# Fitting a nanobody to a Rubrivirga NodB homology domain

This site on the NodB homology domain-containing protein from Rubrivirga mixes leucines, valines and prolines with arginines and exposed loop backbone. A binder has to cover the greasy surface without stranding the polar groups beside it.

Target sequence: MDTPVVRRGRWHLAAHFPPAPLPFQRFRDSLLPRALGPLVPGAIVRGPTHVEGRPCLYVTVDDGPDAEGSPRWLDVLARHDARAVFFLSAGRAKDHPDLVRQFAEAGHRVGSHGDDHVSGWRSPRAVRASFERAERVLESLVRAPVRDVRPPYGRVTPGLVRWAREGRRRIVLWDLMPGDFLPSRSPSALADEIVRLVRPGSILALHDGPPARRAVAALDLALPRLAAAGWTVPLLPAP

Starting nanobody: QVQLQESGGGLVQAGGSLRLSCAASGNFDSAFIMGWYRQAPGKEREFVAAINSDGRTAYADSVKGRFTISRDNAKNTVYLQMNSLKPEDTAVYYCASIFAGYWGQGTQVTVSS

Folding the sequences together gives this model.
């Protein structure tokens, strides 16, 4: 007699993005206009453009931790001396506390992606409560404040903005999100797009979980090309 | 899933006006930042205007003062009022939920001289 319930710790692809390419996705703009930043008070869509004269790319990764994908992310970033912010779901983080600690020990920062991805479709009050619960879980695992938050689907509400401001949290969006979640996108095509579209200060959003193999492979191809062009890939400065 | 459907395009003389509509259905959220992009033949798609849940707006320089974006949250609809139209405004106009990544199919606007 059980009613359908959201399963704890389960990642649901359908709650993330549409599956396999549809006509609408052919018009998706991977690079977002910077004019959008002022429309999301309390949020950033880019970071500082340069460090010591070198243009910066800020890598961020959503939807982790994942038993298969997260180790690949840790490896590719270590090989390229790159740092990232990982926006973790608290439900998945509870299932993989060792991976959460590994992100922090490797010098990456843990941000919050809420309690689970499905809660982004609930009422504003439920979304706020989801982020409050997630924060407690994630802070207990990393033993440090978690001040970066990224709502699923970029769902920035006035309530979320007030909540973030009250606790000096920062909402982190992006200006560059290639379609690493689309199975038809090859790593080389994704890498070419990243290199072509990146601007100084870009926040690149990629994904852990099922997309991780392609996303990691794409970043593995893109980072040497960016390094040869004088770019650096530092950790997004803390709020 | 969210569906976005544009309407209101058509043929208009230079100097004229059109009002585009974008009706949202499905799991649409009024907190989404909504916007308009356009793509002229042989050109890359370009940003036109955006509006957030509070009614704050942003515009491309090429349309400031001539175009106005607005929303009616009770109807889940976003509008683009286009005044003082020029032939270079000729394009397919797309409605978008910008960060959520939903796009409409587009509506043609043709401005004759």
């Amino acid at each position: 007699m059980d009613t359908p319930v959201v399963r704890r710790g389960r990642w649901h692809l359908a709650a993330h993005f549409p599956p396999a390419p549809l006509p609408f996705q052919r018009f998706r703009d991977s690079l977002l206009p910077r004019a959008l930043g002022p429309l999301v008070p309390g949020a950033i869509v880019r970071g500082p453009t340069h460090v010591e004269g070198r243009p910066c790319l800020y890598v961020t990764v959503d939807d982790g931790p994942d038993a298969e994908g997260s180790p690949r992310w840790l490896d590719v970033l270590a090989r390229h001396d790159a740092r990232a912010v990982f926006f973790l779901s608290a439900g998945r983080a509870k299932d993989h506390p060792d991976l959460v600690r590994q992100f922090a020990e490797a010098g990456h920062r843990v941000g919050s992606h809420g309690d689970d991805h499905v809660s982004g479709w609930r009422s504003p009050r439920a979304v706020r409560a989801s982020f409050e619960r997630a924060e407690r879980v994630l802070e207990s695992l990393v033993r440090a404040p978690v001040r970066d938050v990224r709502p699923p689907y970029g769902r920035v509400t006035p309530g979320l903005v007030r909540w973030a401001r009250e606790g000096r949290r920062r909402i982190v969006l992006w200006d560059l999100m290639p379609g690493d979640f689309l199975p038809s996108r090859s790593p080389s095509a994704l890498a070419d797009e990243i290199v072509r579209l990146v601007r100084p200060g870009s926040i690149l959003a990629l994904h852990d979980g099922p997309p991780a193999r392609r996303a990691v492979a794409a970043l593995d191809l893109a980072l040497p090309r960016l390094a040869a062009a004088g770019w650096t890939v530092p950790l997004l400065p803390a709020p | 899933q969210v569906q976005l459907q544009e309407s209101g395009g058509g043929l208009v003389q230079a100097g004229g006006s059109l009002r585009l509509s974008c009706a949202a259905s499905g799991n649409f959220d009024s907190a989404f930042i909504m916007g308009w992009y356009r793509q002229a033949p042989g050109k890359e798609r370009e940003f036109v205007a955006a509006i957030n849940s509070d009614g704050r707006t942003a515009y491309a320089d090429s349309v400031k003062g001539r175009f106005t974006i607005s929303r009616d949250n009770a109807k889940n609809t976003v509008y683009l009022q286009m005044n003082s139209l020029k032939p270079e405004d000729t394009a397919v106009y797309y409605c978008a939920s910008i960060f959520a990544g939903y796009w409409g199919q587009g509506t043609q606007v043709t401005v004759s001289s």

All structures and binding effects here come from computation, not experiment. Numbering runs sequentially along each chain rather than by an antibody scheme, and residues are the binder's unless marked as target. Each mutant is built on the incumbent, the best design so far.

## Asp29 to Leu, Arg56 to Gln

Asp29 in CDR1 forms a salt bridge with target Arg155, while Arg56 in CDR2 grazes target Pro38, Leu39 and Pro41. The mutant is predicted to bind far less favorably than the starting design. No reliable pose emerges. Losing the salt bridge is a plausible cause, though the substitutions are not separated.

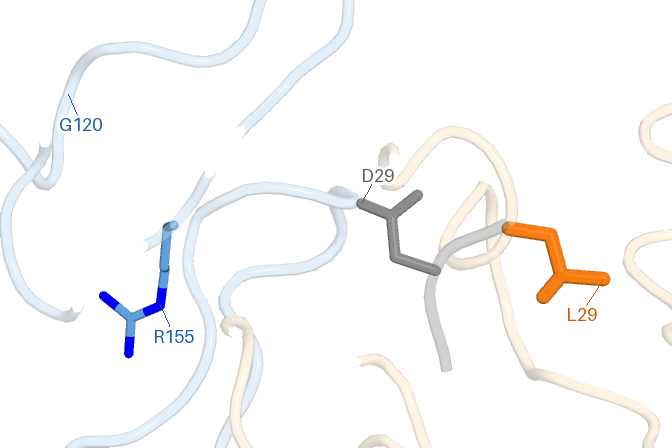
Asp29 to Leu near target Gly120 and Arg155, with the old side chain gray, the new one orange and target residues blue. Dashes in these pictures mark polar contacts in a single prediction; some don't hold up in repeat predictions, and the text doesn't count them.

## Phe99 to Val, Ala100 to Arg

In CDR3, Phe99 nestles among target Leu32, Leu36, Val45, Gly154, Leu173 and Trp174, and Ala100 brushes target Tyr153. Predicted affinity drops sharply, and the binder cannot be confidently placed. Valine may underfill the hydrophobic pocket, while arginine brings like charge near target Arg155.

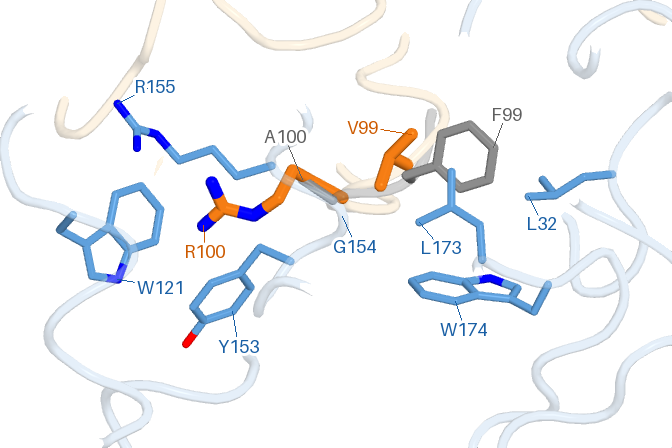
Phe99 to Val and Ala100 to Arg, overlaid on the earlier pose near target Leu32, Arg155 and Leu173.

## Ile33 to Phe, Ala100 to Lys

Ile33 in CDR1 rests against target Leu39 and Val40, and Ala100 lies by target Tyr153. The predicted outcome is a steep decline in binding, with no dependable pose. Crowding by the ring or the added positive charge could be responsible.

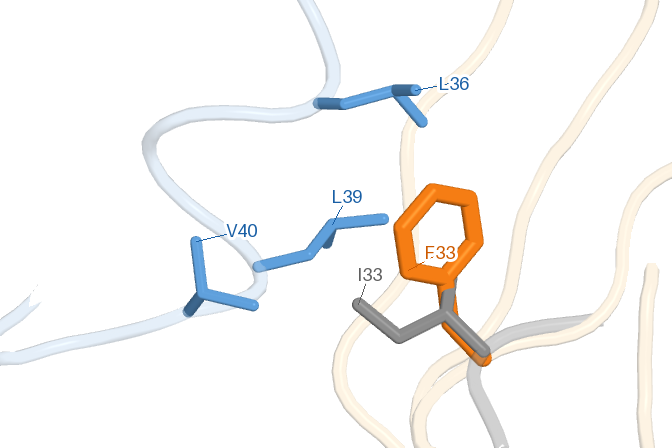
Ile33 to Phe, overlaid on the earlier pose beside target Leu36, Leu39 and Val40.

## Asn27 to Gln, Ile33 to Leu, Ile51 to Met, Phe99 to Trp

Asn27 in CDR1 touches target Trp121, Ile51 in CDR2 skims target Leu39, and Ile33 and Phe99 hold their hydrophobic contacts. The modelled grip is far looser, and the pose is uncertain. Tryptophan may overfill the pocket, but any of the substitutions could contribute.

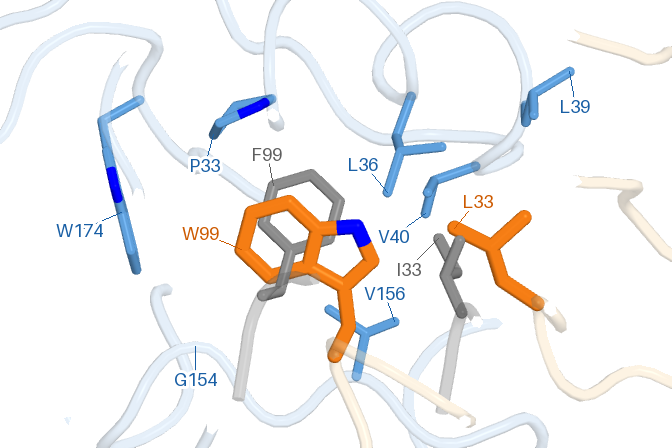
Phe99 to Trp and Ile33 to Leu among target Leu36, Leu39, Val40 and Trp174.

## Asn27 to Leu, Phe99 to Leu

Leucines replace the amide against target Trp121 and the ring in the pocket. In the modelled complex, this mutant binds about as favorably as the starting design, which remains the incumbent.

In a shifted pose, Leu27 has no stable partner, while Leu99 contacts target Gly154, Val156 and Leu173 and hydrogen-bonds through its backbone to target Arg28. Asp29 loses its salt bridge, and Phe32 moves from target Trp121 to target Val40, Val156 and Thr157. Gains and losses appear to cancel.

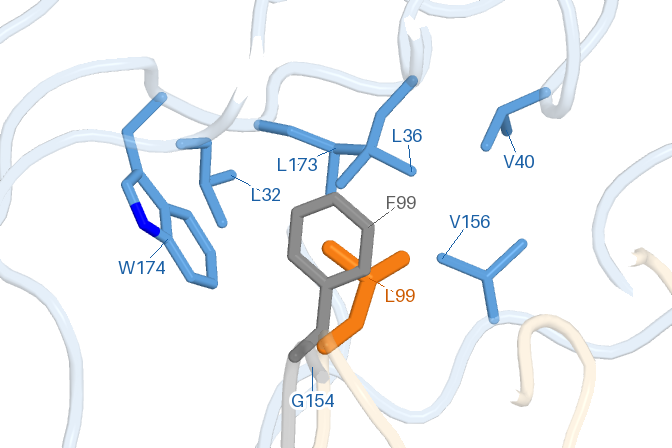
Phe99 to Leu among target Leu32, Leu36, Val156 and Leu173.

## Asp29 to Glu, Arg56 to Lys

Both substitutions conserve charge, one at the salt bridge to target Arg155 and one at the faint contact around target Leu39. Predicted affinity rises, and the mutant becomes the incumbent.

The binder repositions. Glu29 leaves target Arg155 and hydrogen-bonds to target Thr157 and the backbone of target Gly159, while Lys56 bonds to the backbone of target Pro38. Phe32 settles against target Val40 and Pro41. Glutamate's longer reach may enable this arrangement, although lysine could share the credit.

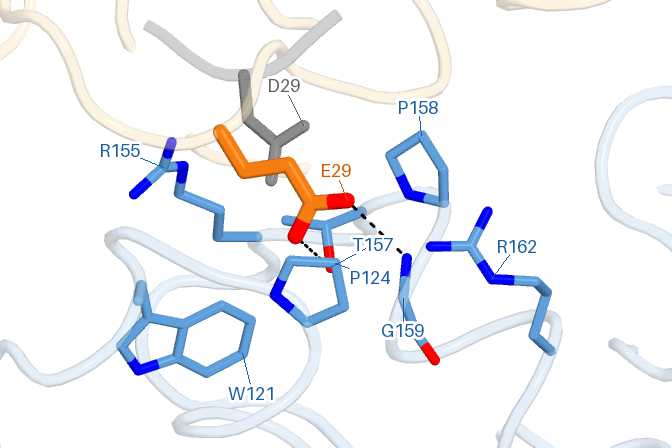
Asp29 to Glu near target Arg155, Thr157 and Gly159, with the old binder overlaid on the new pose.

## Phe32 to Tyr, Ile33 to Val

Phe32 in CDR1 now lies against target Val40, Pro41, Val156, Thr157, Pro158 and Val161, pairing backbones with target Val156. Ile33 touches target Leu39 and Val40. The predicted outcome is a large improvement, and both substitutions carry forward.

Tyr32 keeps the same partners, and Val33 retains only target Leu39. As the pose adjusts, the Phe99 backbone bonds to target Arg28, while framework Arg45 loses a salt bridge to target Asp29. The smaller valine may let the loops seat better, but the contacts do not explain so large a gain.

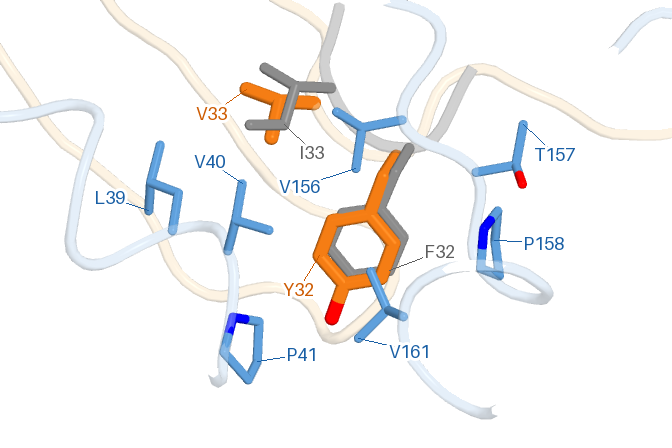
Phe32 to Tyr and Ile33 to Val against target Leu39, Pro41, Val156 and Pro158.

## Ile51 to Phe, Ala58 to Asp, Ala100 to Asp, Tyr102 to Leu

In CDR2, Ile51 and Ala58 lightly touch target Leu39. In CDR3, Ala100 pairs backbones with target Gly154 and contacts target Arg155, and Tyr102 leans on target Trp121. The computed grip is much looser, with no credible pose. Burying either carboxylate could be costly, though the other changes may also matter.

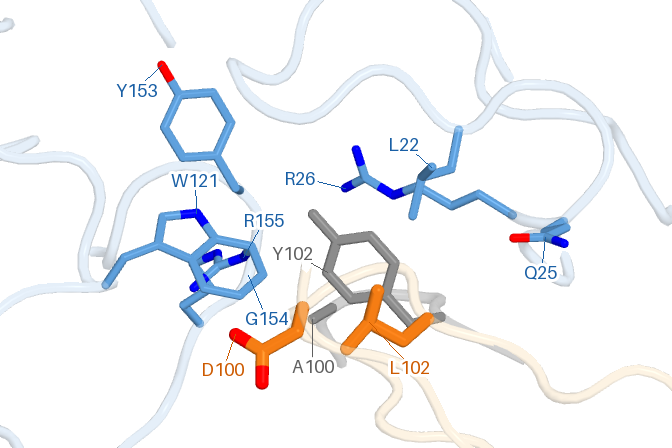
Ala100 to Asp and Tyr102 to Leu, overlaid on the earlier pose near target Trp121, Gly154 and Arg155.

## Ser30 to Leu, Ala100 to Gly

Ser30 in CDR1 just reaches target Thr157 and Pro158, and Ala100 lies along target Gly154 and Arg155. The mutant is predicted to bind less favorably than the incumbent. Gly100 keeps the backbone bond but loses contact with target Arg155, and Leu30 only grazes target Pro158, probably too little to compensate in this pose.

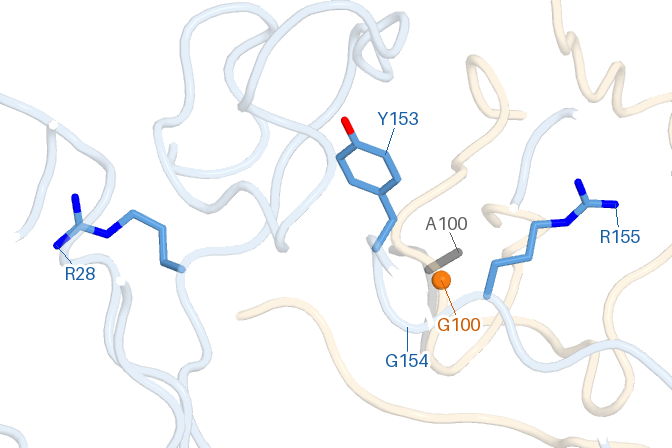
Ala100 to Gly beside target Tyr153, Gly154 and Arg155.

## Ala31 to Arg, Tyr32 to Pro, Val33 to Asp, Ile98 to Leu

In CDR1, Ala31 brushes target Val156, Tyr32 bonds to that residue's backbone, and Val33 meets target Leu39. Ile98 in CDR3 touches target Leu36. Predicted affinity falls steeply, and no trustworthy pose results. Proline removes both the ring and the backbone NH, and aspartate puts charge against a leucine, so either could disrupt the interface.

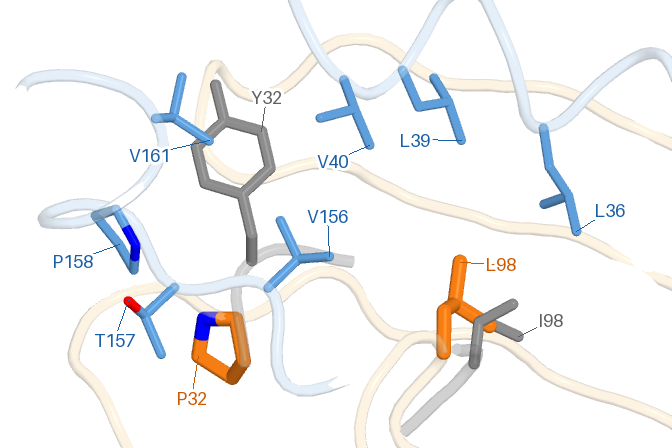
Tyr32 to Pro and Ile98 to Leu, overlaid on the earlier pose near target Leu36, Val156 and Pro158.

## Ser53 to Arg, Phe99 to Tyr

Ser53 in CDR2 sits at the edge of target Pro158, and Phe99 contacts target Leu32, Leu36, Val45 and Leu173. The predicted outcome is a decline. Arg53 rests on target Pro158, and Tyr99 stays in the pocket without the backbone bond to target Arg28. Val2 and Tyr102 leave target Trp121. A hydroxyl may be poorly accommodated in this greasy pocket.

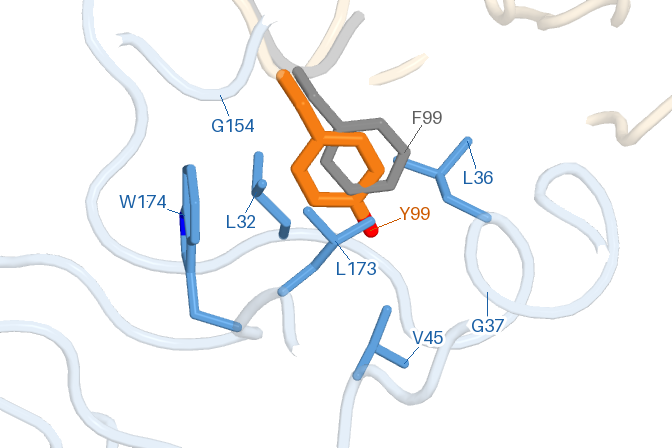
Phe99 to Tyr among target Leu32, Leu36, Leu173 and Trp174.

## Phe28 to Ile, Ser53 to Asn

Phe28 in CDR1 lies against target Arg122 and Ser123, and Ser53 skims target Pro158. The modelled grip is about as tight as before, so the incumbent stays. Ile28 makes no lasting contact and Asn53 remains peripheral, suggesting that the Phe28 ring is dispensable.

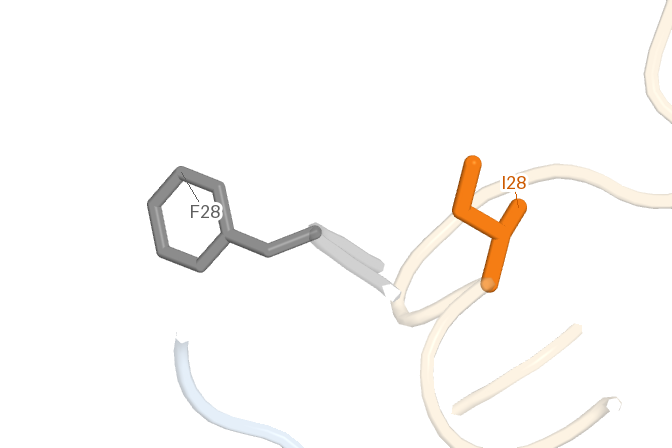
Phe28 to Ile, with the old binder overlaid on the new pose and no target residue close enough to draw.

## Glu29 to Leu, Lys56 to Ile

Glu29 hydrogen-bonds to target Thr157 and Gly159, and Lys56 touches target Leu39. The mutant is expected to bind far less favorably than the incumbent. Ile56 preserves its contact while Leu29 disengages, which points to the lost hydrogen bonds as the likelier cause.

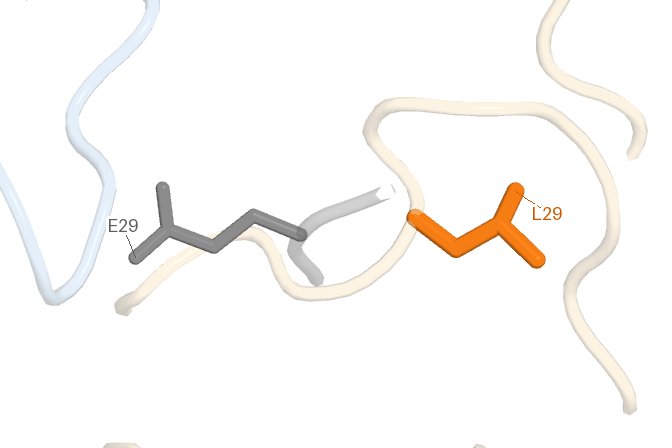
Glu29 to Leu, with the old binder overlaid on the new pose and no target residue near enough to show.

## Phe28 to Lys, Ser30 to Leu, Ala31 to Leu, Ala100 to Gly

Phe28 contacts target Arg122 and Ser123, Ser30 and Ala31 skirt the target loop from Val156 to Pro158, and Ala100 bonds to target Gly154. Predicted affinity goes up, and all four substitutions enter the incumbent.

The pose shifts, bringing Leu30 against target Arg155, to which the Gly100 backbone now hydrogen-bonds. Asn27 bonds to the backbone of target Trp121, while Glu29 loses its bond to target Thr157. Leu30 and Gly100 without the other two are unfavorable on the same parent, so Lys28, Leu31 or both make the difference. Neither holds a steady target contact, so they may act through loop shape.

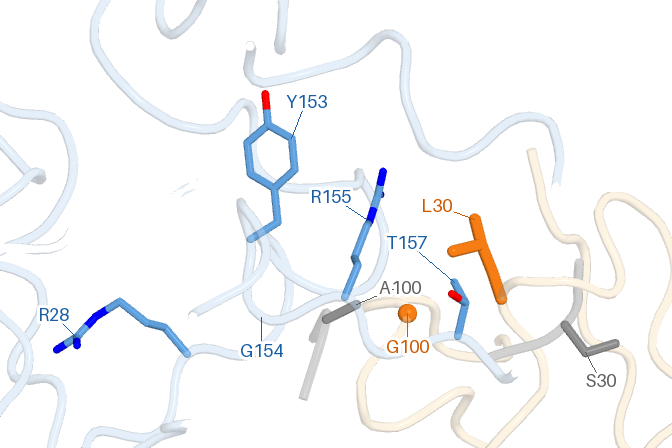
Ala100 to Gly and Ser30 to Leu around target Gly154, Arg155 and Thr157.

## Asn27 to Gly, Phe99 to Leu

Asn27 bonds to target Trp121, and Phe99 now contacts target Leu32, Leu36, Val40, Val156 and Leu173. The predicted outcome is a large decline. In an altered pose, Gly27 disengages and Leu99 keeps only target Leu173. Since Leu99 is tolerated in an earlier mutant, this arrangement may depend more on the ring, or the loss of Asn27 may be the larger cost.

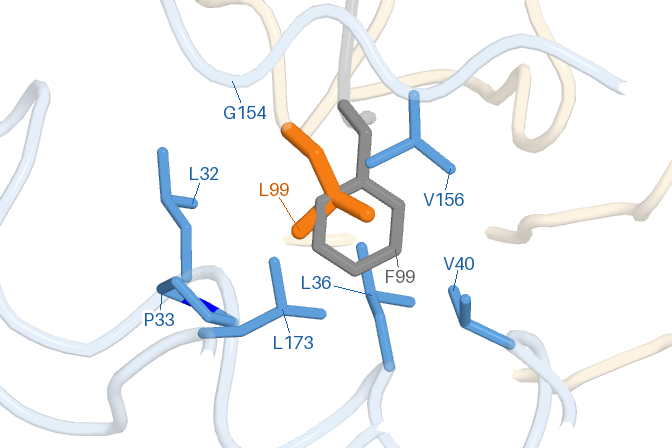
Phe99 to Leu among target Leu32, Leu36, Val40 and Leu173.

## Ala58 to Asp, Gly100 to Lys

Ala58 sits against target Ala35 and Leu39, and the Gly100 backbone bonds to target Arg155. The computed grip is far looser, with no settled pose. Both an acid against a hydrophobic helix and a lysine beside an arginine are plausible penalties.

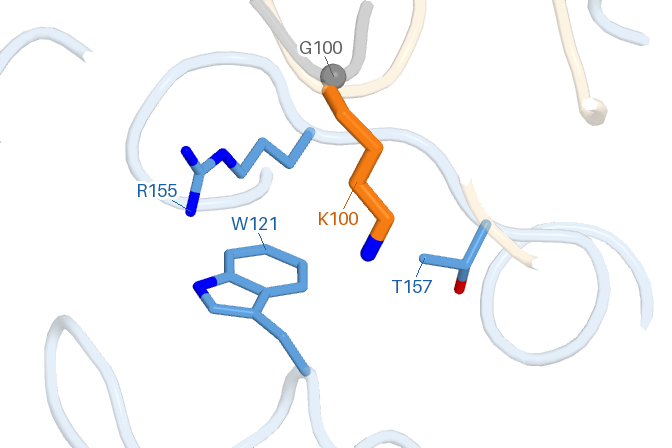
Gly100 to Lys, overlaid on the earlier pose near target Trp121, Arg155 and Thr157.

## What this target wants

The best design carries Lys28, Glu29, Leu30, Leu31, Tyr32, Val33, Lys56 and Gly100. It is predicted to bind far better than the start, with a confidently modelled interface.

Final sequence: QVQLQESGGGLVQAGGSLRLSCAASGNKELLYVMGWYRQAPGKEREFVAAINSDGKTAYADSVKGRFTISRDNAKNTVYLQMNSLKPEDTAVYYCASIFGGYWGQGTQVTVSS

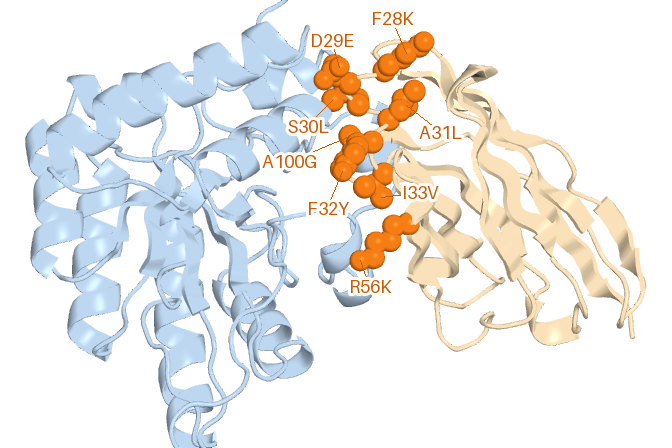
The final complex, with the target pale blue, the binder pale orange and side chains that differ from the start as orange spheres.

The predictions favor a hydrophobic center. Phe99 fills the pocket around target Leu32, Leu36 and Leu173, and Tyr32 spans target Pro41 and Pro158, with a compact Val33 on target Leu39. Phe47, Ala58 and Ile98 cover the neighboring helical surface, while framework Arg45, Tyr94 and Trp103 gather around target Phe27.

At the rim, they favor glutamate at 29, introduced with lysine at 56, and alanine or glycine at 100, whose backbone bonds to the target loop. Leu30 with Gly100 is favored only alongside the changes at 28 and 31.

They disfavor charge at 100, leucine at 29, aspartate at 33 or 58, proline at 32 and most replacements of Phe99. Every mutant combines substitutions, so each single-position preference remains an inference.